Student: The target is the sulfurtransferase TusA from Gammaproteobacteria, with this sequence: MPDRILDASGLHCPMPLLKTKLELNGMSPGQELEVIATDAGSARDIPAFLKLSSHELMSSSEADGCYHFVIRCGQR

The starting minibinder is: DEEEEETEAVRLIERILERLERRAPDNPDARRILAEVRKALSRLKRARARRRRRAASRETSRSPRRVLEIIDKLIDVVELIERDQRQ

Tutor: All structures here are modelled, so every effect on binding is a prediction rather than a measurement.

Student: If we change the binder's glutamate 4 to alanine, should we expect an improvement?

Tutor: No, expect no meaningful change. Position 4 lies in the binder's first helix, and neither side chain makes steady contact with the target. We keep the starting design.

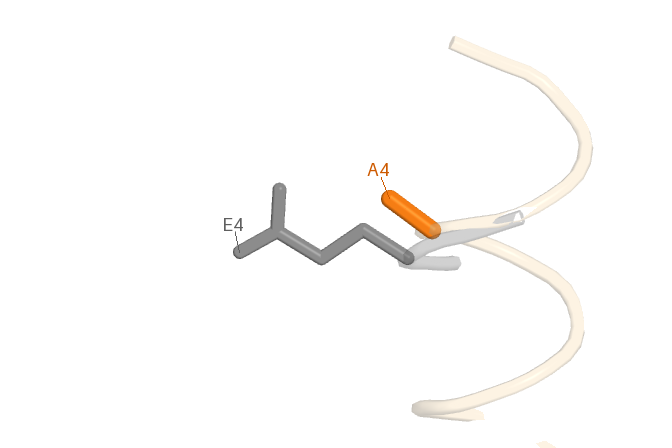
Glutamate 4 to alanine, with the old side chain gray and the new one orange; target residues, blue in close-ups, are too distant to appear here. The close-ups each come from a single predicted structure, whose polar contacts are dashed; the description keeps to bonds found in a majority of the models.

Student: What does valine 78 to isoleucine, in the third helix, do to target engagement?

Tutor: It probably weakens it. Val78 rests against the target's Met15. Isoleucine keeps that contact and reaches Leu18 too, but the binder's Leu68 loses touch with the target's Ser53. The extra bulk may nudge the helix out of place, so valine stays.

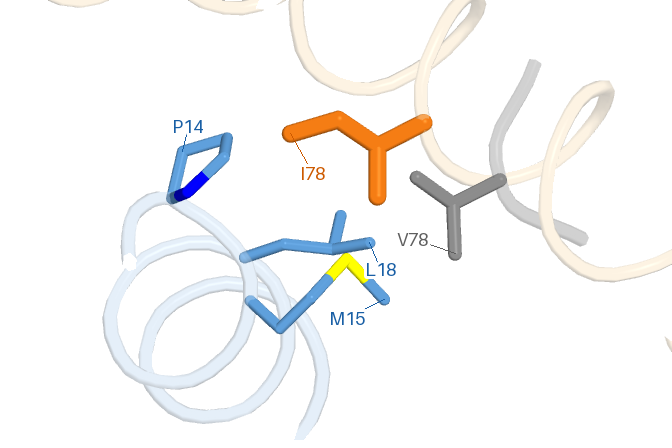
Valine 78 to isoleucine, with the target's Pro14, Met15 and Leu18.

Student: Quick check on leucine 12 to alanine: gain, loss, or wash?

Tutor: A large predicted loss. From the first helix, Leu12 nestles against the target's Leu17, Asp45 and Phe49, whereas alanine only grazes Pro14. The binder's Pro64 picks up the target's Leu52, but Ala9 and Val78 lose their partners. Shortening the side chain probably leaves a hydrophobic patch uncovered and unsettles the fit. Leucine stays.

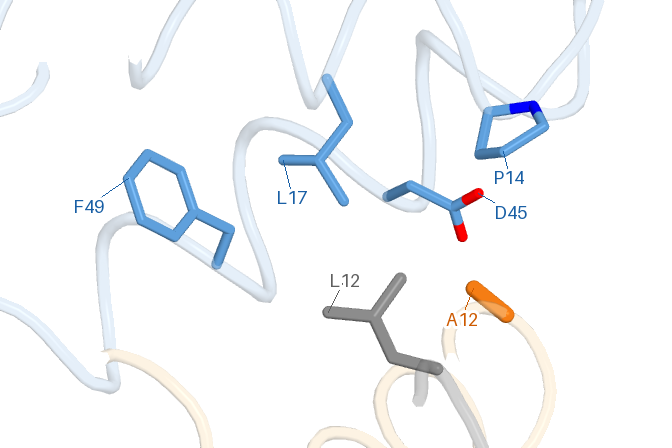
Leucine 12 to alanine, with the target's Pro14, Leu17, Asp45 and Phe49.

Student: If we changed isoleucine 71 to leucine, would binding suffer?

Tutor: No, binding is predicted to improve. Ile71, in the third helix, leans on the target's Lys21, and leucine adds Phe49. The binder's Leu74 also meets the target's Leu18, though Leu68 gives up Leu52. Leucine is the same size but branches farther from the backbone, which may help it reach the aromatic ring. This becomes the best design so far.

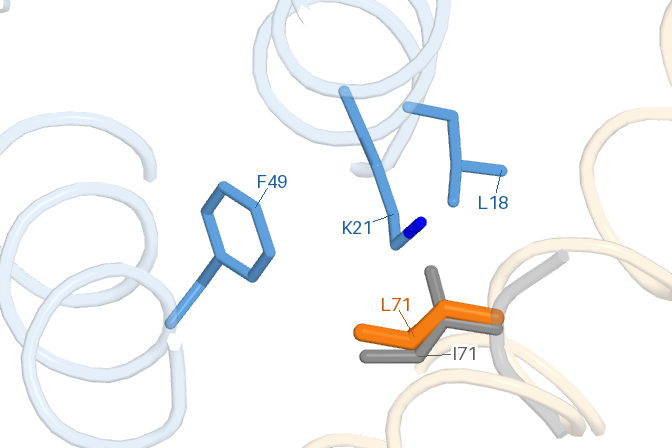
Isoleucine 71 to leucine, with the target's Leu18, Lys21 and Phe49.

Student: Does aspartate 72 to threonine weaken or strengthen the binder's grip?

Tutor: It is predicted to weaken it greatly. Asp72, also in the third helix, forms a salt bridge with the target's Lys21 and a hydrogen bond to Asn25. With threonine, the binder cannot be placed on the target with confidence, so there are no new contacts to trust. Threonine is uncharged and cannot replace the salt bridge, which suggests that this pairing helps anchor the helix. We keep aspartate.

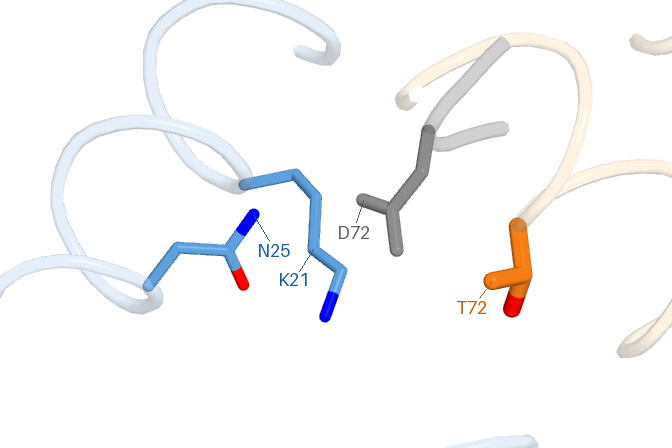
Aspartate 72 to threonine, with the target's Lys21 and Asn25.

Student: Gain, loss or no change from isoleucine 16 to phenylalanine?

Tutor: A predicted gain. Ile16, in the first helix, touches the target's Pro14 and Leu18, and phenylalanine extends that to Cys13 and Leu17. The binder's Val67 and Leu71 also pick up the target's Leu52 and Leu17, respectively. A broad ring seems to cover this nonpolar junction of loop and helix more fully. Phe16 joins Leu71 in the best design so far.

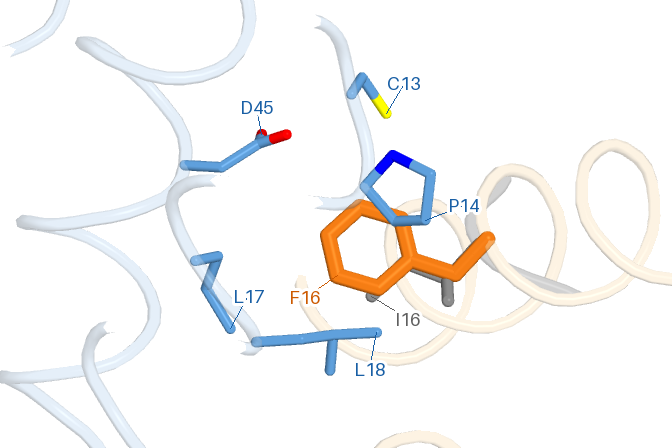
Isoleucine 16 to phenylalanine, with the target's Cys13, Pro14, Leu17, Leu18 and Asp45.

Student: Should we expect glutamate 79 to leucine to improve the binder?

Tutor: No, expect about the same binding. Either side chain only brushes the target's Leu22 from the third helix. Leucine suits that neighbor chemically, but probably buries too little surface to matter, so glutamate stays.

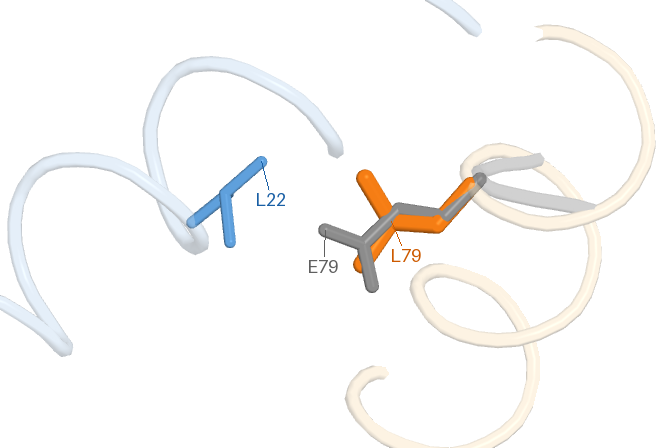
Glutamate 79 to leucine, with the target's Leu22.

Student: What is the consequence of arginine 15 to tyrosine for engagement?

Tutor: Probably much weaker engagement. Arg15, in the first helix, forms a salt bridge with the target's Asp45. Tyrosine loses it and lies against Cys13 instead, while the binder's Val67 and Leu71 lose their recent contacts with Leu52 and Leu17. The missing charge, a stiff ring that fits poorly, or both could be responsible. Arginine stays.

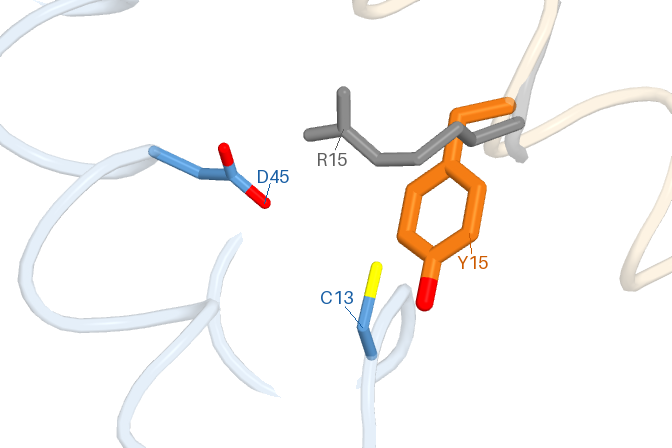
Arginine 15 to tyrosine, with the target's Cys13 and Asp45.

Student: Is leucine 68 to tryptophan a gain, a loss, or a wash?

Tutor: A predicted loss. Leu68, in the third helix, sits against the target's Lys21 and Phe49. Tryptophan also reaches Leu24, Ser53 and His55, and the binder's Ala9, Leu12 and Ile13 meet Phe49, but Phe16 comes off the target's Leu18. The large ring may shift the whole binder, and more contact need not mean a better fit. We keep leucine.

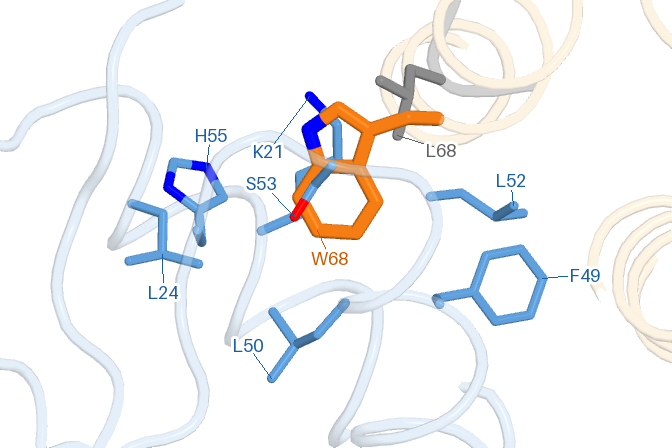
Leucine 68 to tryptophan, with target residues including Lys21, Leu24, Phe49, Ser53 and His55.

Student: Would binding suffer with arginine 15 to lysine?

Tutor: No, it is expected to hold steady. Lysine preserves the salt bridge to the target's Asp45 and touches Cys13. The binder's Val67 and Leu71 lose the same contacts as with tyrosine, so those losses alone hardly explain that variant's decline. A flexible, positive side chain seems to suit this spot. With nothing gained, arginine stays.

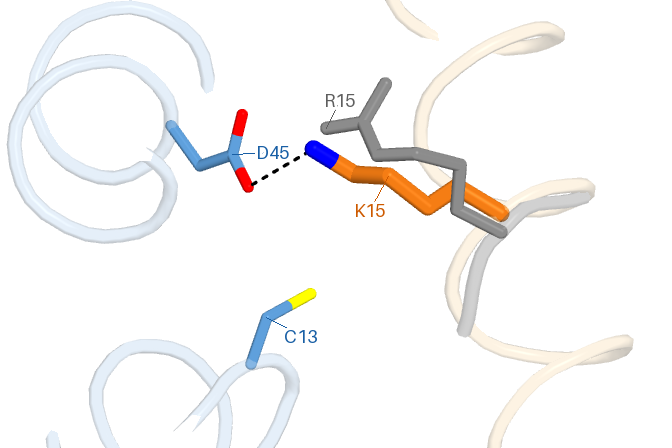
Arginine 15 to lysine, with the target's Cys13 and Asp45.

Student: Does glutamate 8 to alanine loosen or tighten the grip?

Tutor: Neither, the predicted grip is essentially unchanged. Glu8, in the first helix, only skims the target's Ala48, and alanine has no lasting contact. There seems little to lose in this design, and the change is not kept.

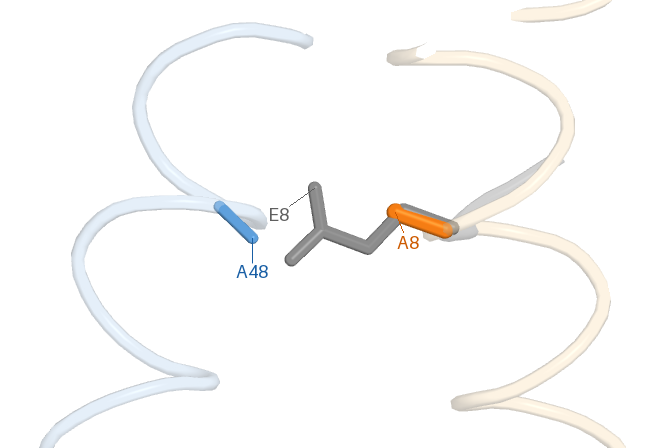
Glutamate 8 to alanine, with the target's Ala48.

Student: Gain, loss or no change from arginine 19 to lysine?

Tutor: No change is predicted. Arg19, in the first helix, lies along the target's Cys13, and lysine touches both Cys13 and Pro14. Both are long and positively charged, and they appear to serve equally well beside this loop. Arginine stays.

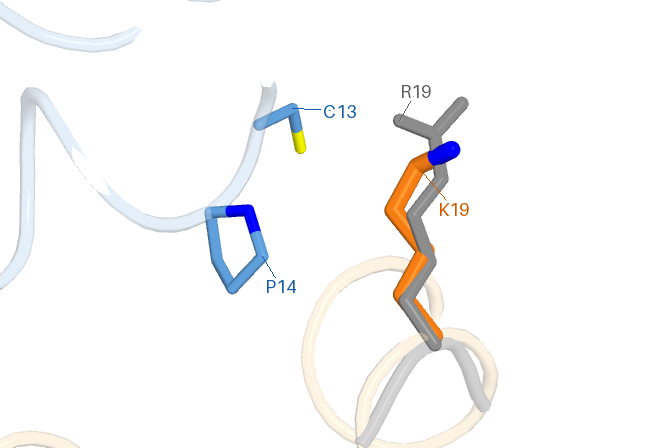
Arginine 19 to lysine, with the target's Cys13 and Pro14.

Student: If we introduce phenylalanine 16 to tyrosine, should the binder improve?

Tutor: No, expect no real difference. Tyrosine keeps the ring's contacts with the target's Cys13, Pro14, Leu17 and Leu18, and adds a hydrogen bond to Asp45. That bond may only repay the cost of taking those polar groups away from water. The ring seems to be what matters, and we keep phenylalanine.

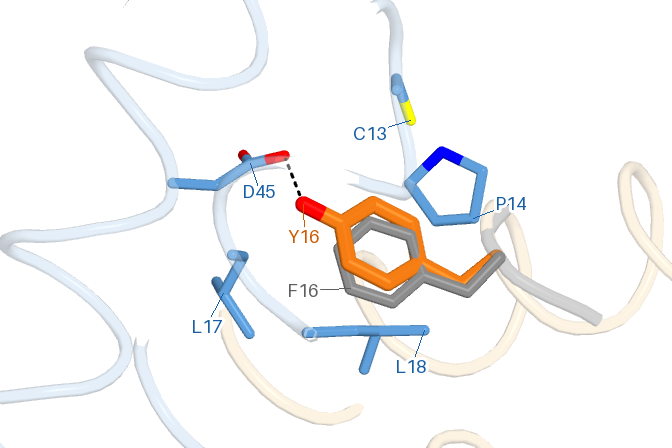
Phenylalanine 16 to tyrosine, with the target's Cys13, Pro14, Leu17, Leu18 and Asp45.

Student: How does alanine 55 to proline affect engagement?

Tutor: Probably not at all. Position 55 is in a binder loop, with no consistent target contact before or after. Proline restricts the backbone, but any stiffening brings no predicted benefit, so alanine stays.

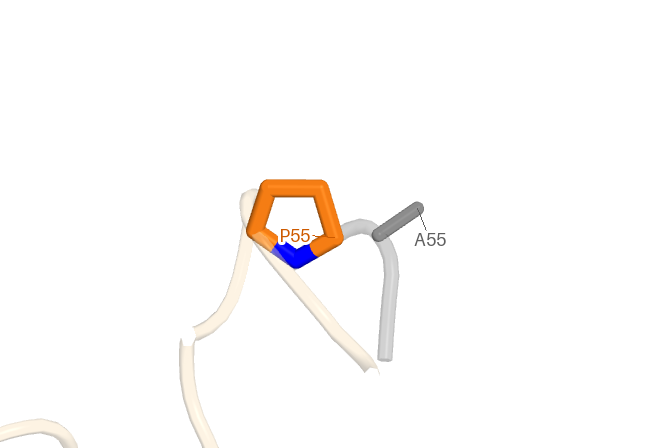
Alanine 55 to proline, with no target residue near enough to show.

Student: And alanine 9 to methionine: gain, loss, or wash?

Tutor: A predicted gain. Ala9, in the first helix, reaches only the target's Leu52, while methionine also spans Leu17, Asp45 and Phe49. The binder's Glu2 and Glu5 come against Leu52 as well, and Glu5 meets Ala48. The long, flexible side chain probably fills space that alanine leaves empty.

There are costs: the binder's Phe16 loses Cys13 and Leu17, and Arg15 loses its salt bridge to Asp45, so that bridge appears dispensable in this arrangement. Met9 is carried into the best design so far.

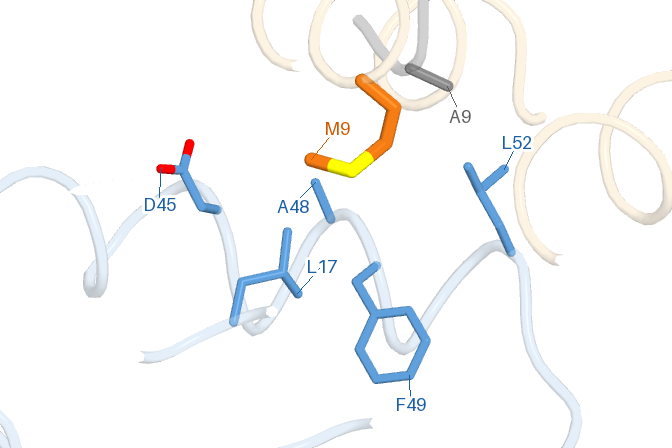
Alanine 9 to methionine, with the target's Leu17, Asp45, Ala48, Phe49 and Leu52.

Student: With Met9 in place, would glutamate 4 to alanine hurt binding?

Tutor: No, it is predicted to hold steady. As before, neither residue has a stable contact with the target, so glutamate stays.

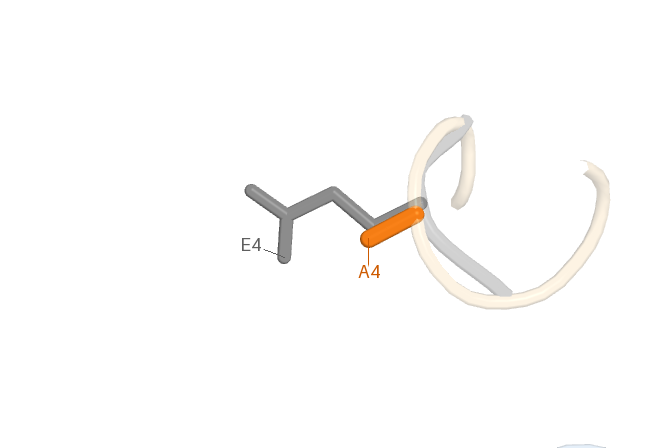
Glutamate 4 to alanine in the Met9 design, with no target residue near enough to show.

Student: Which design is best overall?

Tutor: The one combining isoleucine 71 to leucine, isoleucine 16 to phenylalanine and alanine 9 to methionine. It is predicted to bind far better than the start, with a confidently modelled interface: DEEEEETEMVRLIERFLERLERRAPDNPDARRILAEVRKALSRLKRARARRRRRAASRETSRSPRRVLEILDKLIDVVELIERDQRQ

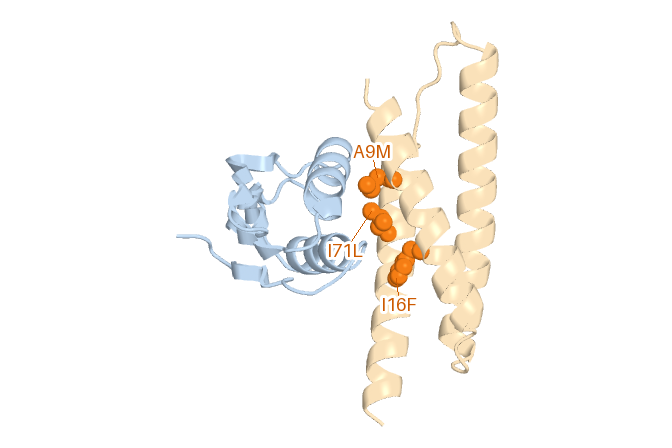
The final complex, with the target pale blue, the binder pale orange and the side chains that differ from the start as orange spheres.

Student: So what does this target want from a binder?

Tutor: The predictions favor two helices covering the target's hydrophobic surface, formed by Pro14, Met15, Leu17, Leu18, Phe49 and Leu52. On the binder's first helix, that means a long nonpolar side chain such as methionine at 9, leucine at 12 and an aromatic ring at 16. On the third, they favor moderate sizes: leucine at 68 and 71 and valine at 78.

Among polar residues, the clearest preference is for the binder's Asp72, paired with the target's Lys21 and Asn25. Arginine or lysine suits binder positions 15 and 19. The final model also has the binder's Ile75 against the target's Leu18, Lys21 and Leu22, and salt bridges from its Glu5, Glu8 and Glu82 to the target's Lys51, Arg44 and Lys19, respectively, but no variant isolates the value of these contacts.

The predictions argue against shrinking Leu12, replacing Asp72 with uncharged threonine, putting tyrosine at 15, or adding bulk at 68 or 78. They offer little from the changes at binder positions 4, 55 and 79, which are at the fringe of the interface or beyond it.